Designing a minibinder against a GNAT family N-acetyltransferase

Our target is a GNAT family N-acetyltransferase from Cytophagales, with this sequence: MELPEKESQLVISSQIRMLNDNDKIPYNLLLDADPSKKLVDSYLSSGETYLTVIENETIGVCVLVTVNSETIEIKNLAVAENMRGQGIGTRMIKNSFQIAKQKGYKTILIATSTPNIGPLYLYQKMGFEYDYLVKHYFDSNINNYNEPLFDHGIKCNHLIVLSKRL

We start from this 87-residue minibinder: MKQFDLSPEEVLNQLPPEFRKKVEEHKKETGESLAKSLAEVFQENPKEGLEVFKELAKKNGVKPKSEDEALGYYHQFIMRLYYLGRQ

Every structure here is a prediction, and every effect on binding is computed from those models rather than measured.

We begin with Y82R, in the binder's fifth helix, and it brings a large predicted loss. In the parent, Y82 rests against the target's V134. With arginine, the complex no longer has a dependable pose. A valine offers nothing to a charged group, so this spot probably prefers a ring. The starting design remains the parent.

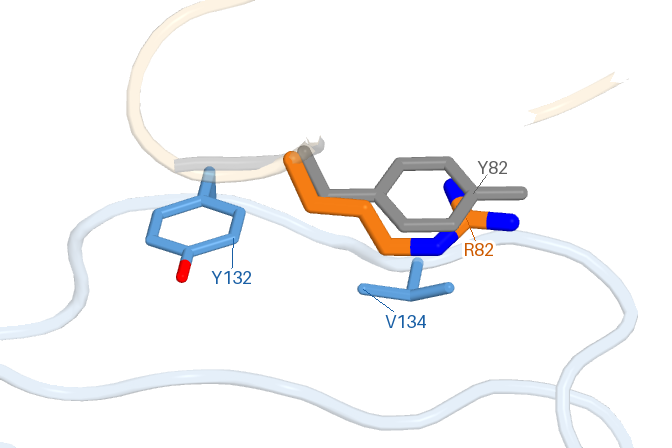
Y82R overlaid on the parent's pose, with the old side chain gray, the new one orange, and the target's Y132 and V134 blue. The close-ups each come from a single predicted structure, whose polar contacts are dashed; the text goes by what most predictions agree on, which may be fewer bonds.

Next come P46Q and G72F together, and predicted affinity falls. The binder's P46, in the fourth helix, only grazes target N141 and I142, while G72, in the fifth, sits lightly by target S42 and S46. The variant cannot be placed reliably. Phenylalanine may need room that glycine does not, or the proline may shape its helix, but we cannot separate the two.

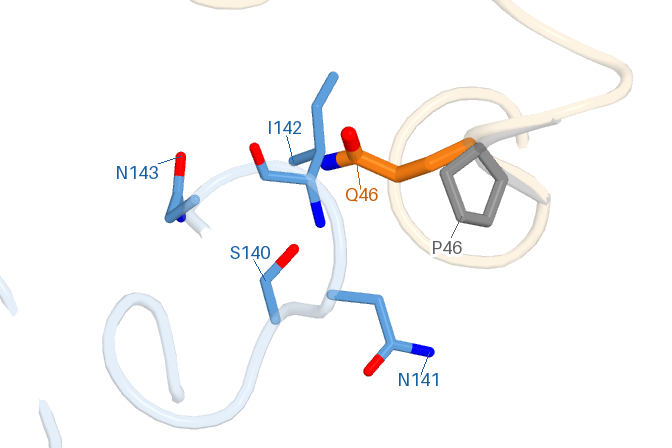
P46Q overlaid on the parent's pose, near target S140, N141, I142 and N143.

Pairing Y73N with Y82F gives a better predicted binder. Both lie in the fifth helix. F82 keeps the contact with target V134, so the hydroxyl seems dispensable, while the smaller N73 largely lets go of target S46. Elsewhere, the binder's I78 reaches target I142, and Q76 loses its hydrogen bond to S46. These contacts do not clearly explain the gain. This variant becomes the parent.

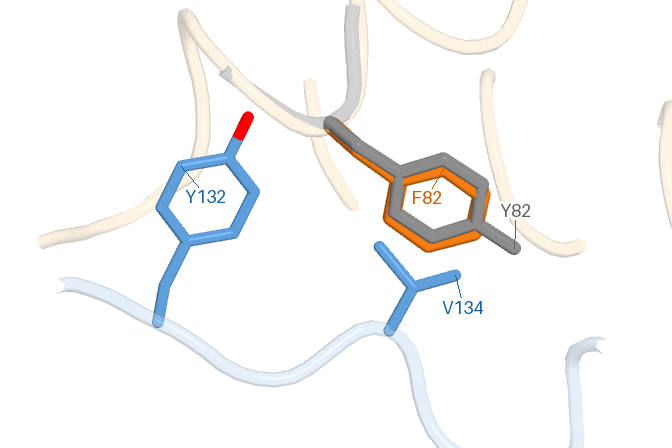
Y82F beside target Y132 and V134.

With D68R, near the start of the fifth helix, we get a predicted loss. That may surprise you, because D68 lies against the target's D41, a like charge, and arginine turns that pairing into a salt bridge. But the arginine also comes close to target K37. It seems to trade one repulsion for another, so we keep the aspartate.

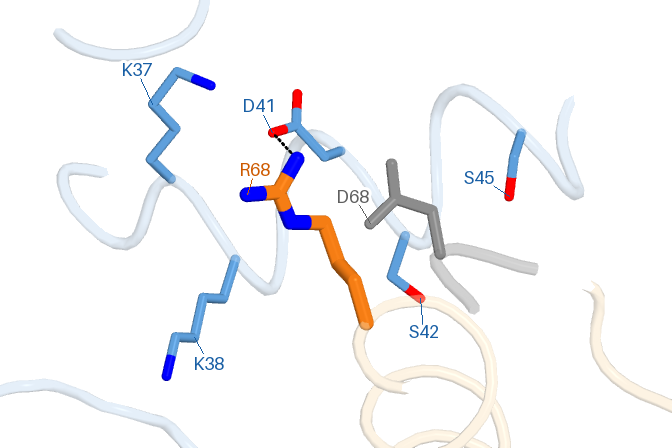
D68R among target K37, K38, D41, S42 and S45.

Now take Q76H with Y83F, both in the fifth helix. Predicted affinity falls sharply. In the parent, Q76 lies against target V65 and hydrogen-bonds to target K75. Y83 nestles among the target's V67, T71, L109 and Y132, with a hydrogen bond to T71. The variant has no trustworthy pose. Phenylalanine lacks the hydroxyl, and histidine cannot copy glutamine's flexible reach, so either could be responsible.

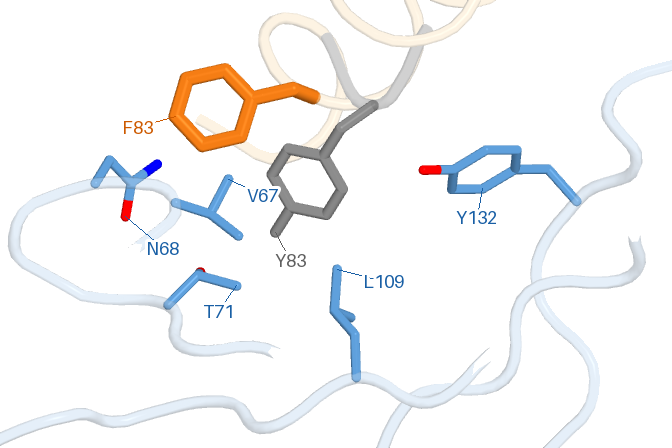
Y83F with target V67, N68, T71, L109 and Y132.

The combination of G72T, H75W and Q76I is a much poorer predicted binder, with no convincing placement on the target. The parent's G72 skims target S42, and its H75 touches target L39, Y137 and I142. Both H75 and Q76 hydrogen-bond to target K75. Adding bulk at neighboring positions on this helix while removing the glutamine's amide plausibly spoils a close, partly polar fit.

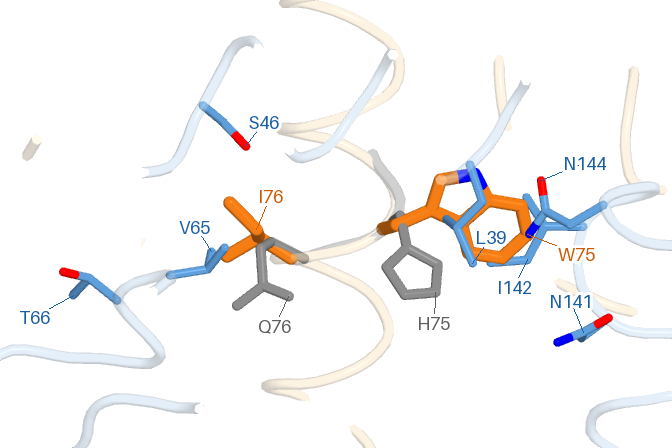
H75W and Q76I overlaid on the parent's pose, near target L39, S46, V65, T66 and I142.

On its own, R80D produces a large predicted loss. R80, further along the fifth helix, merely brushes target V67 and N68, yet with aspartate the model cannot settle on a pose. So slight a contact hardly explains this. Perhaps a short, negatively charged side chain is costly beside the valine. Aspartate also tends to weaken helices.

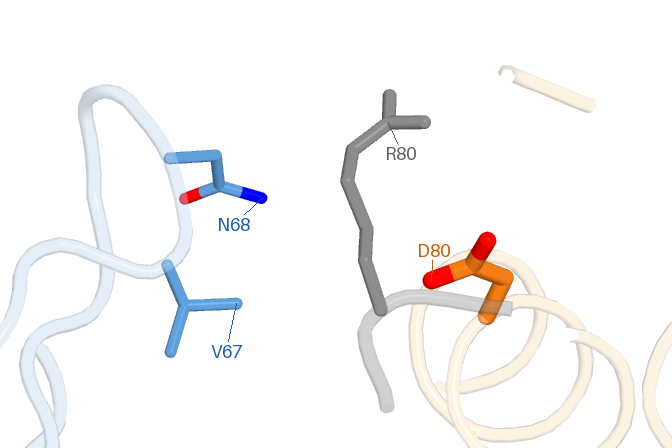
R80D next to target V67 and N68.

When H75Y and M79T go in together, predicted affinity drops steeply. H75 has been touching target L39, Y137 and I142 and bonding to target K75, and M79, a turn further on, leans on Y137. No credible complex emerges. Tyrosine may be too long for the histidine's place, or threonine too short for the methionine's.

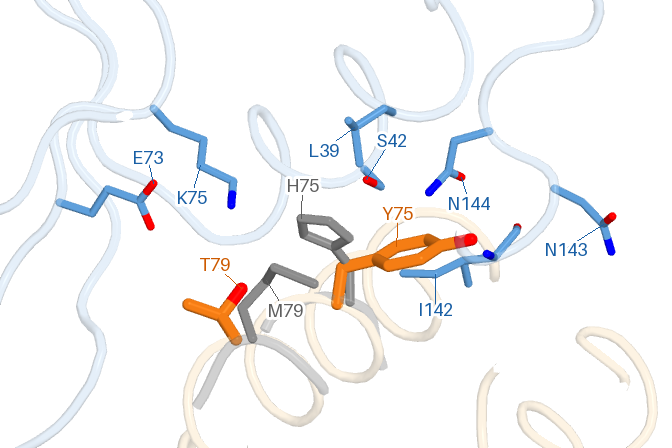
H75Y and M79T overlaid on the parent's pose, near target L39, S42, E73, K75 and I142.

Q43M, S66E and M79R together also make a far poorer predicted binder, again without a reliable pose. In the parent, Q43 in the third helix meets target S140, S66 in a loop is just within reach of target S45, and M79 meets target Y137. A charge in place of that nonpolar methionine is a reasonable suspect, though it is not tested alone.

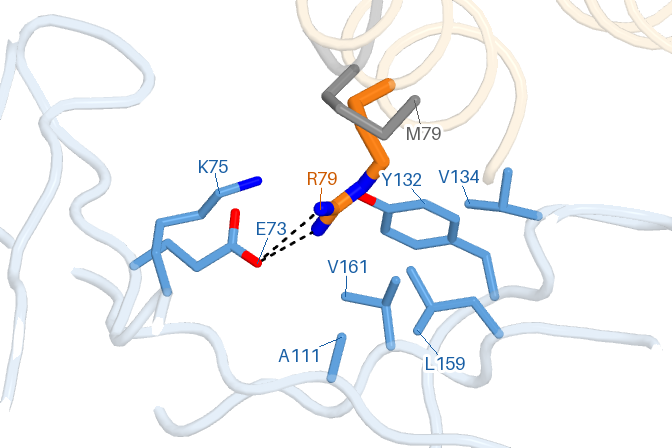
M79R amid target E73, K75, Y132, V134, L159 and V161.

We return to position 80 with R80H, and the result is a predicted gain. Where arginine made only glancing contact, histidine settles against target V67 and N68 and hydrogen-bonds to N68. A compact, mostly neutral ring with polar nitrogens can suit both neighbors, which may be why it does better than arginine or aspartate. The binder's M1 also picks up target G47, V65 and T66, while H75 and M79 leave Y137 and I78 leaves I142. We carry H80 forward in the new parent.

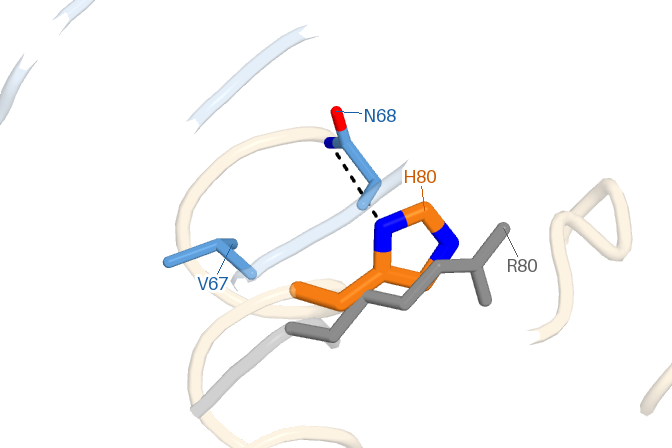
R80H next to target V67 and N68.

For P46N, M79E and Y83T, the predicted loss is large. The binder adopts a different pose. Position 46 moves from target I142 to the fringe of K135 and H136. M79, which in this parent lies against target V67 and Y132, becomes a glutamate against V134. T83 meets V67, where tyrosine covered L109 and Y132. My reading is that this hydrophobic patch needs large side chains to cover it, though the proline substitution may contribute.

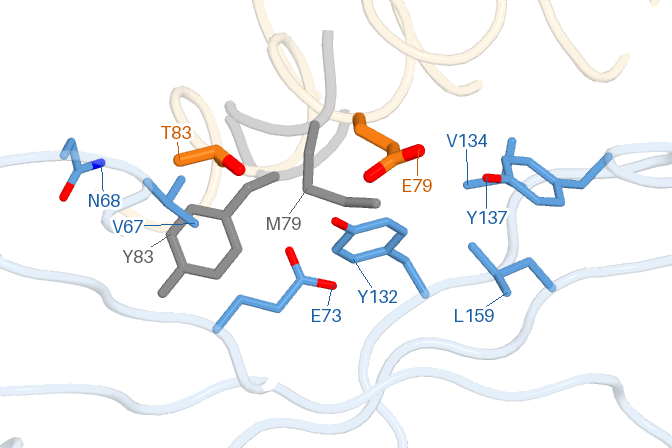
Y83T and M79E, with target residues including V67, Y132, V134 and Y137.

Combine S66A with Q76I, and predicted affinity falls a long way, leaving the pose uncertain. The binder's S66 has only a marginal contact with target S45. Q76, however, now lies against target V65 and hydrogen-bonds to S46 and the backbone of T66. Isoleucine can make neither bond, so it is the likelier cause, although the alanine is not cleared.

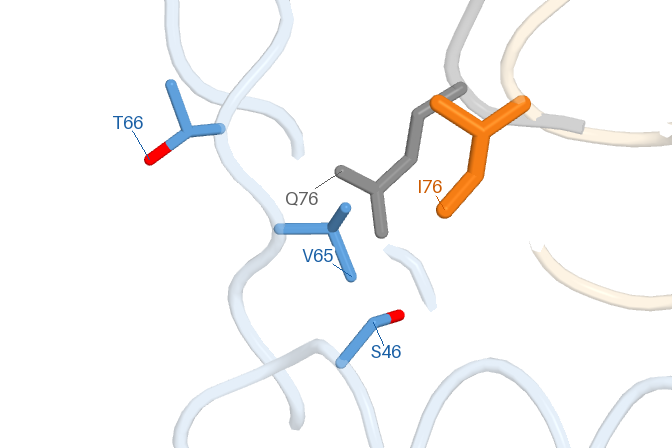
Q76I beside target S46, V65 and T66.

D5N with N73S yields a poorer predicted binder. D5, in the binder's N-terminal loop, hydrogen-bonds to both the side chain and the backbone of target S69, and N73 just reaches target S46. Neither replacement keeps a stable contact. The pose shifts and M1 leaves the target, while Q43 gains a bond to the target's K135 backbone and H75 finds Y137 and N143. A carboxylate may hold S69 better than an amide does.

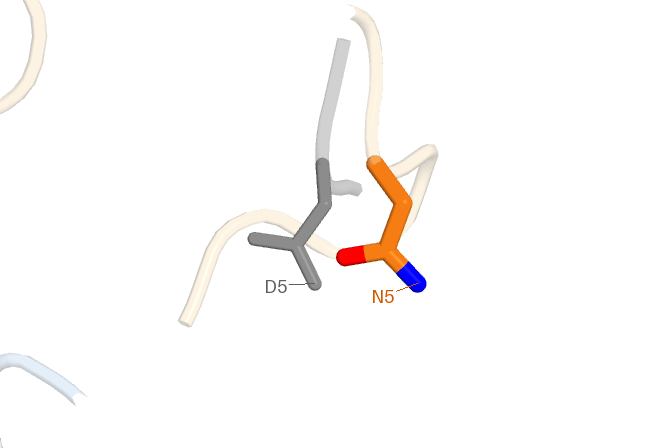
D5N, with the parent overlaid on the new pose and no target residue near enough to draw.

Now consider Q3I, D68N and Y74F, which bring a large predicted loss and no well-defined complex. The parent's Q3, in the N-terminal loop, lies along target T66, V67 and N68 and hydrogen-bonds to the V67 backbone, which an isoleucine side chain cannot do. D68 touches target D41, and Y74 touches target I142. Removing the like charge at 68 is evidently not enough to rescue this combination.

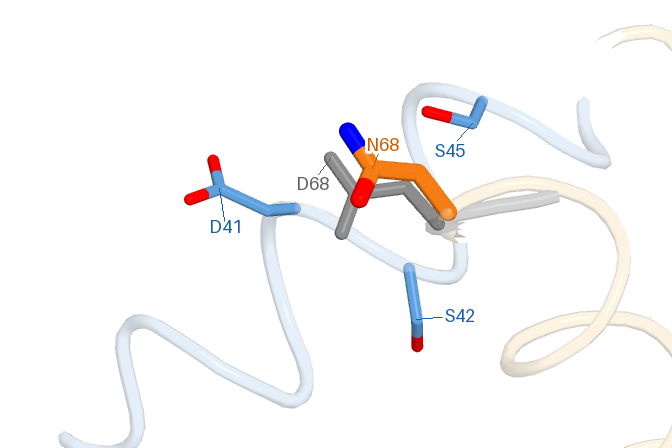
D68N overlaid on the parent's pose, near target D41, S42 and S45.

With E69Y and F82Y, predicted affinity rises. Early in the fifth helix, Y69 keeps the glutamate's contacts with target S45 and S46 and adds a backbone hydrogen bond to S45. Y82 meets target V134 just as phenylalanine did. An uncharged side chain may sit more comfortably on the serines, though the credit belongs to the pair. M1 loses its target contacts, so those seem optional. This is our new parent.

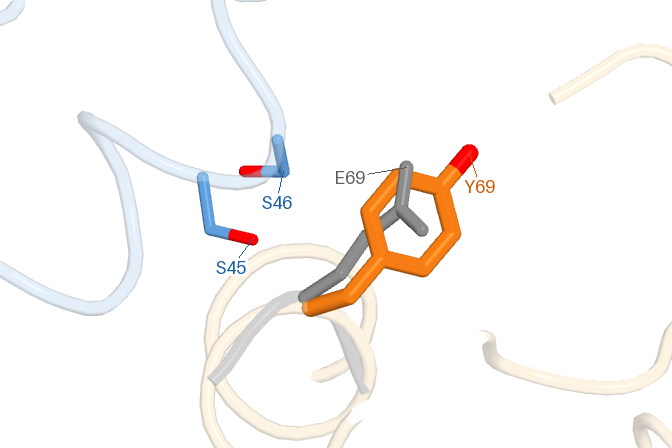
E69Y against target S45 and S46.

L71I, Y74F and Q76M, all in the fifth helix, give a far poorer predicted binder. L71 lies against target K38 and S42, whereas isoleucine only skims K38 and I142. M76 loses the glutamine's hydrogen bonds and stays loosely near target S42, S46 and V65. F74 gains contact with I142, which Y74 lacks in this parent. The pose shifts, bringing Q43 to target S140 and H75 to Y137 and N143, but D68 leaves D41 and Y69 loses S46 and its bond to S45. The new contacts apparently cannot replace the old.

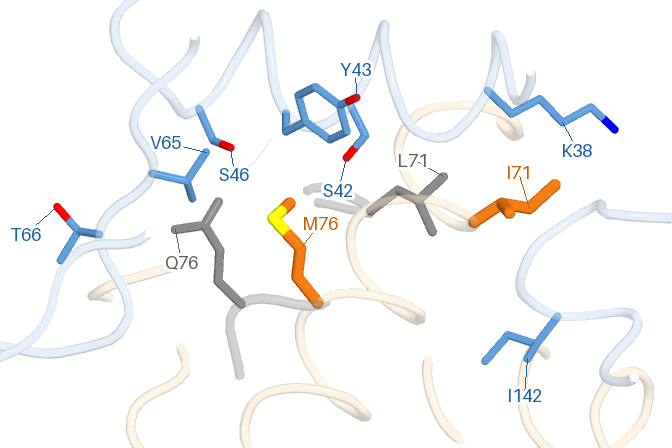
Q76M and L71I, with target residues including K38, S42, S46, V65 and T66.

Next we have L12F, Q76L and H80A. Predicted affinity falls heavily, and the binder's position becomes unreliable. L12, in the first helix, has no consistent target contact. The other substitutions remove the side chains that hydrogen-bond to target S46, T66 and N68. Losing those polar anchors is the natural explanation, though an effect of F12 on the fold remains possible.

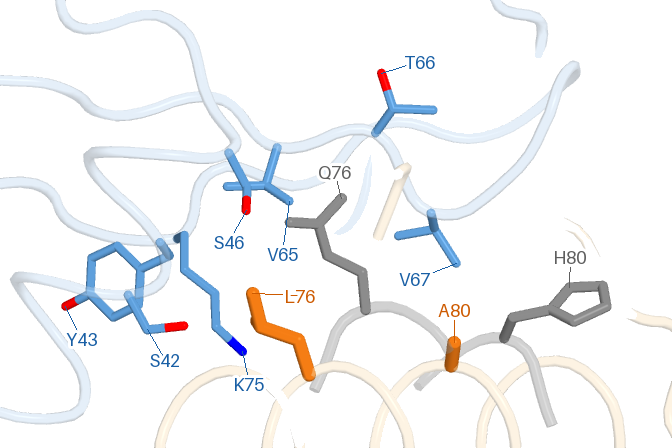
Q76L and H80A, with target residues including S46, V65, T66 and V67.

Putting D5E, Y69M and N73Y together gives a predicted gain. In this parent, D5 only hovers near target N68 and S69. The longer glutamate restores hydrogen bonds to the side chain and backbone of S69, and the binder's K2 now lies against S69 and Y105. M69 stays on target S45 and S46, though the backbone bond goes, and Y73 covers S46 more fully than asparagine did. Longer reach at 5 and 73 may explain the gain, but no substitution is isolated. We keep all three.

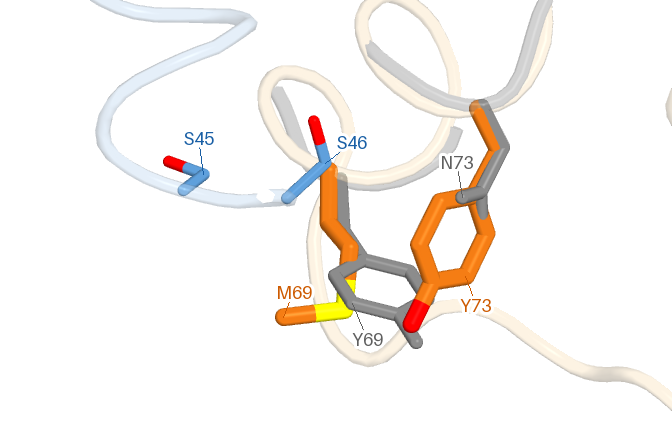
Y69M and N73Y against target S45 and S46.

That variant is the best overall, a far better predicted binder than the start, with a confidently modelled interface. Positions 73 and 82 have returned to tyrosine, so the net substitutions are just D5E, E69M and R80H.

Here is its sequence: MKQFELSPEEVLNQLPPEFRKKVEEHKKETGESLAKSLAEVFQENPKEGLEVFKELAKKNGVKPKSEDMALGYYHQFIMHLYYLGRQ

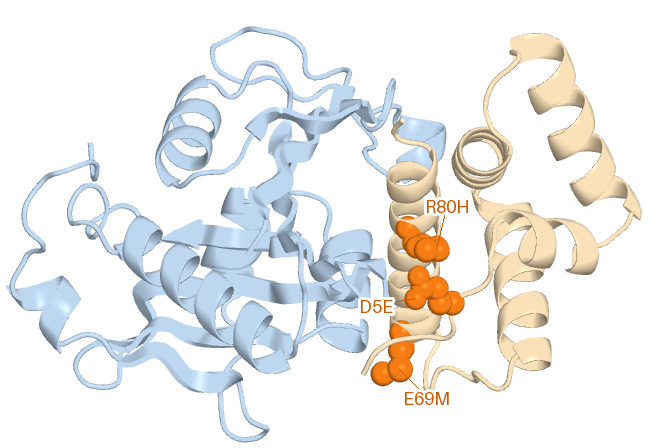
The whole final complex, with the target pale blue, the binder pale orange, and side chains that differ from the start as orange spheres.

So what does this target want? The predictions favor a binder whose fifth helix carries most of the interface, with polar anchors at its center. Glutamine at 76 bonds to target S46 and the T66 backbone, and histidine at 80 fits V67 and bonds to N68. Beside them, the models favor large side chains on the target's strands: M79 on V67 and Y132, Y83 on L109 and Y132, and tyrosine or phenylalanine at 82 on V134. R86 adds a salt bridge to target D131, though it is never varied.

Against the target's helical side, the favored residues are L71 by K38 and S42, H75 by L39, and uncharged methionine or tyrosine at 69 over S45 and S46. At the binder's N-terminus, an acidic residue at 5 with enough reach holds target S69.

The predictions argue against arginine at 82 or 68 and aspartate at 80, each tested alone. With less certainty, since the evidence comes from combinations, they also disfavor replacing Q76, enlarging G72 or H75, shrinking Y83, and putting a charge at 79.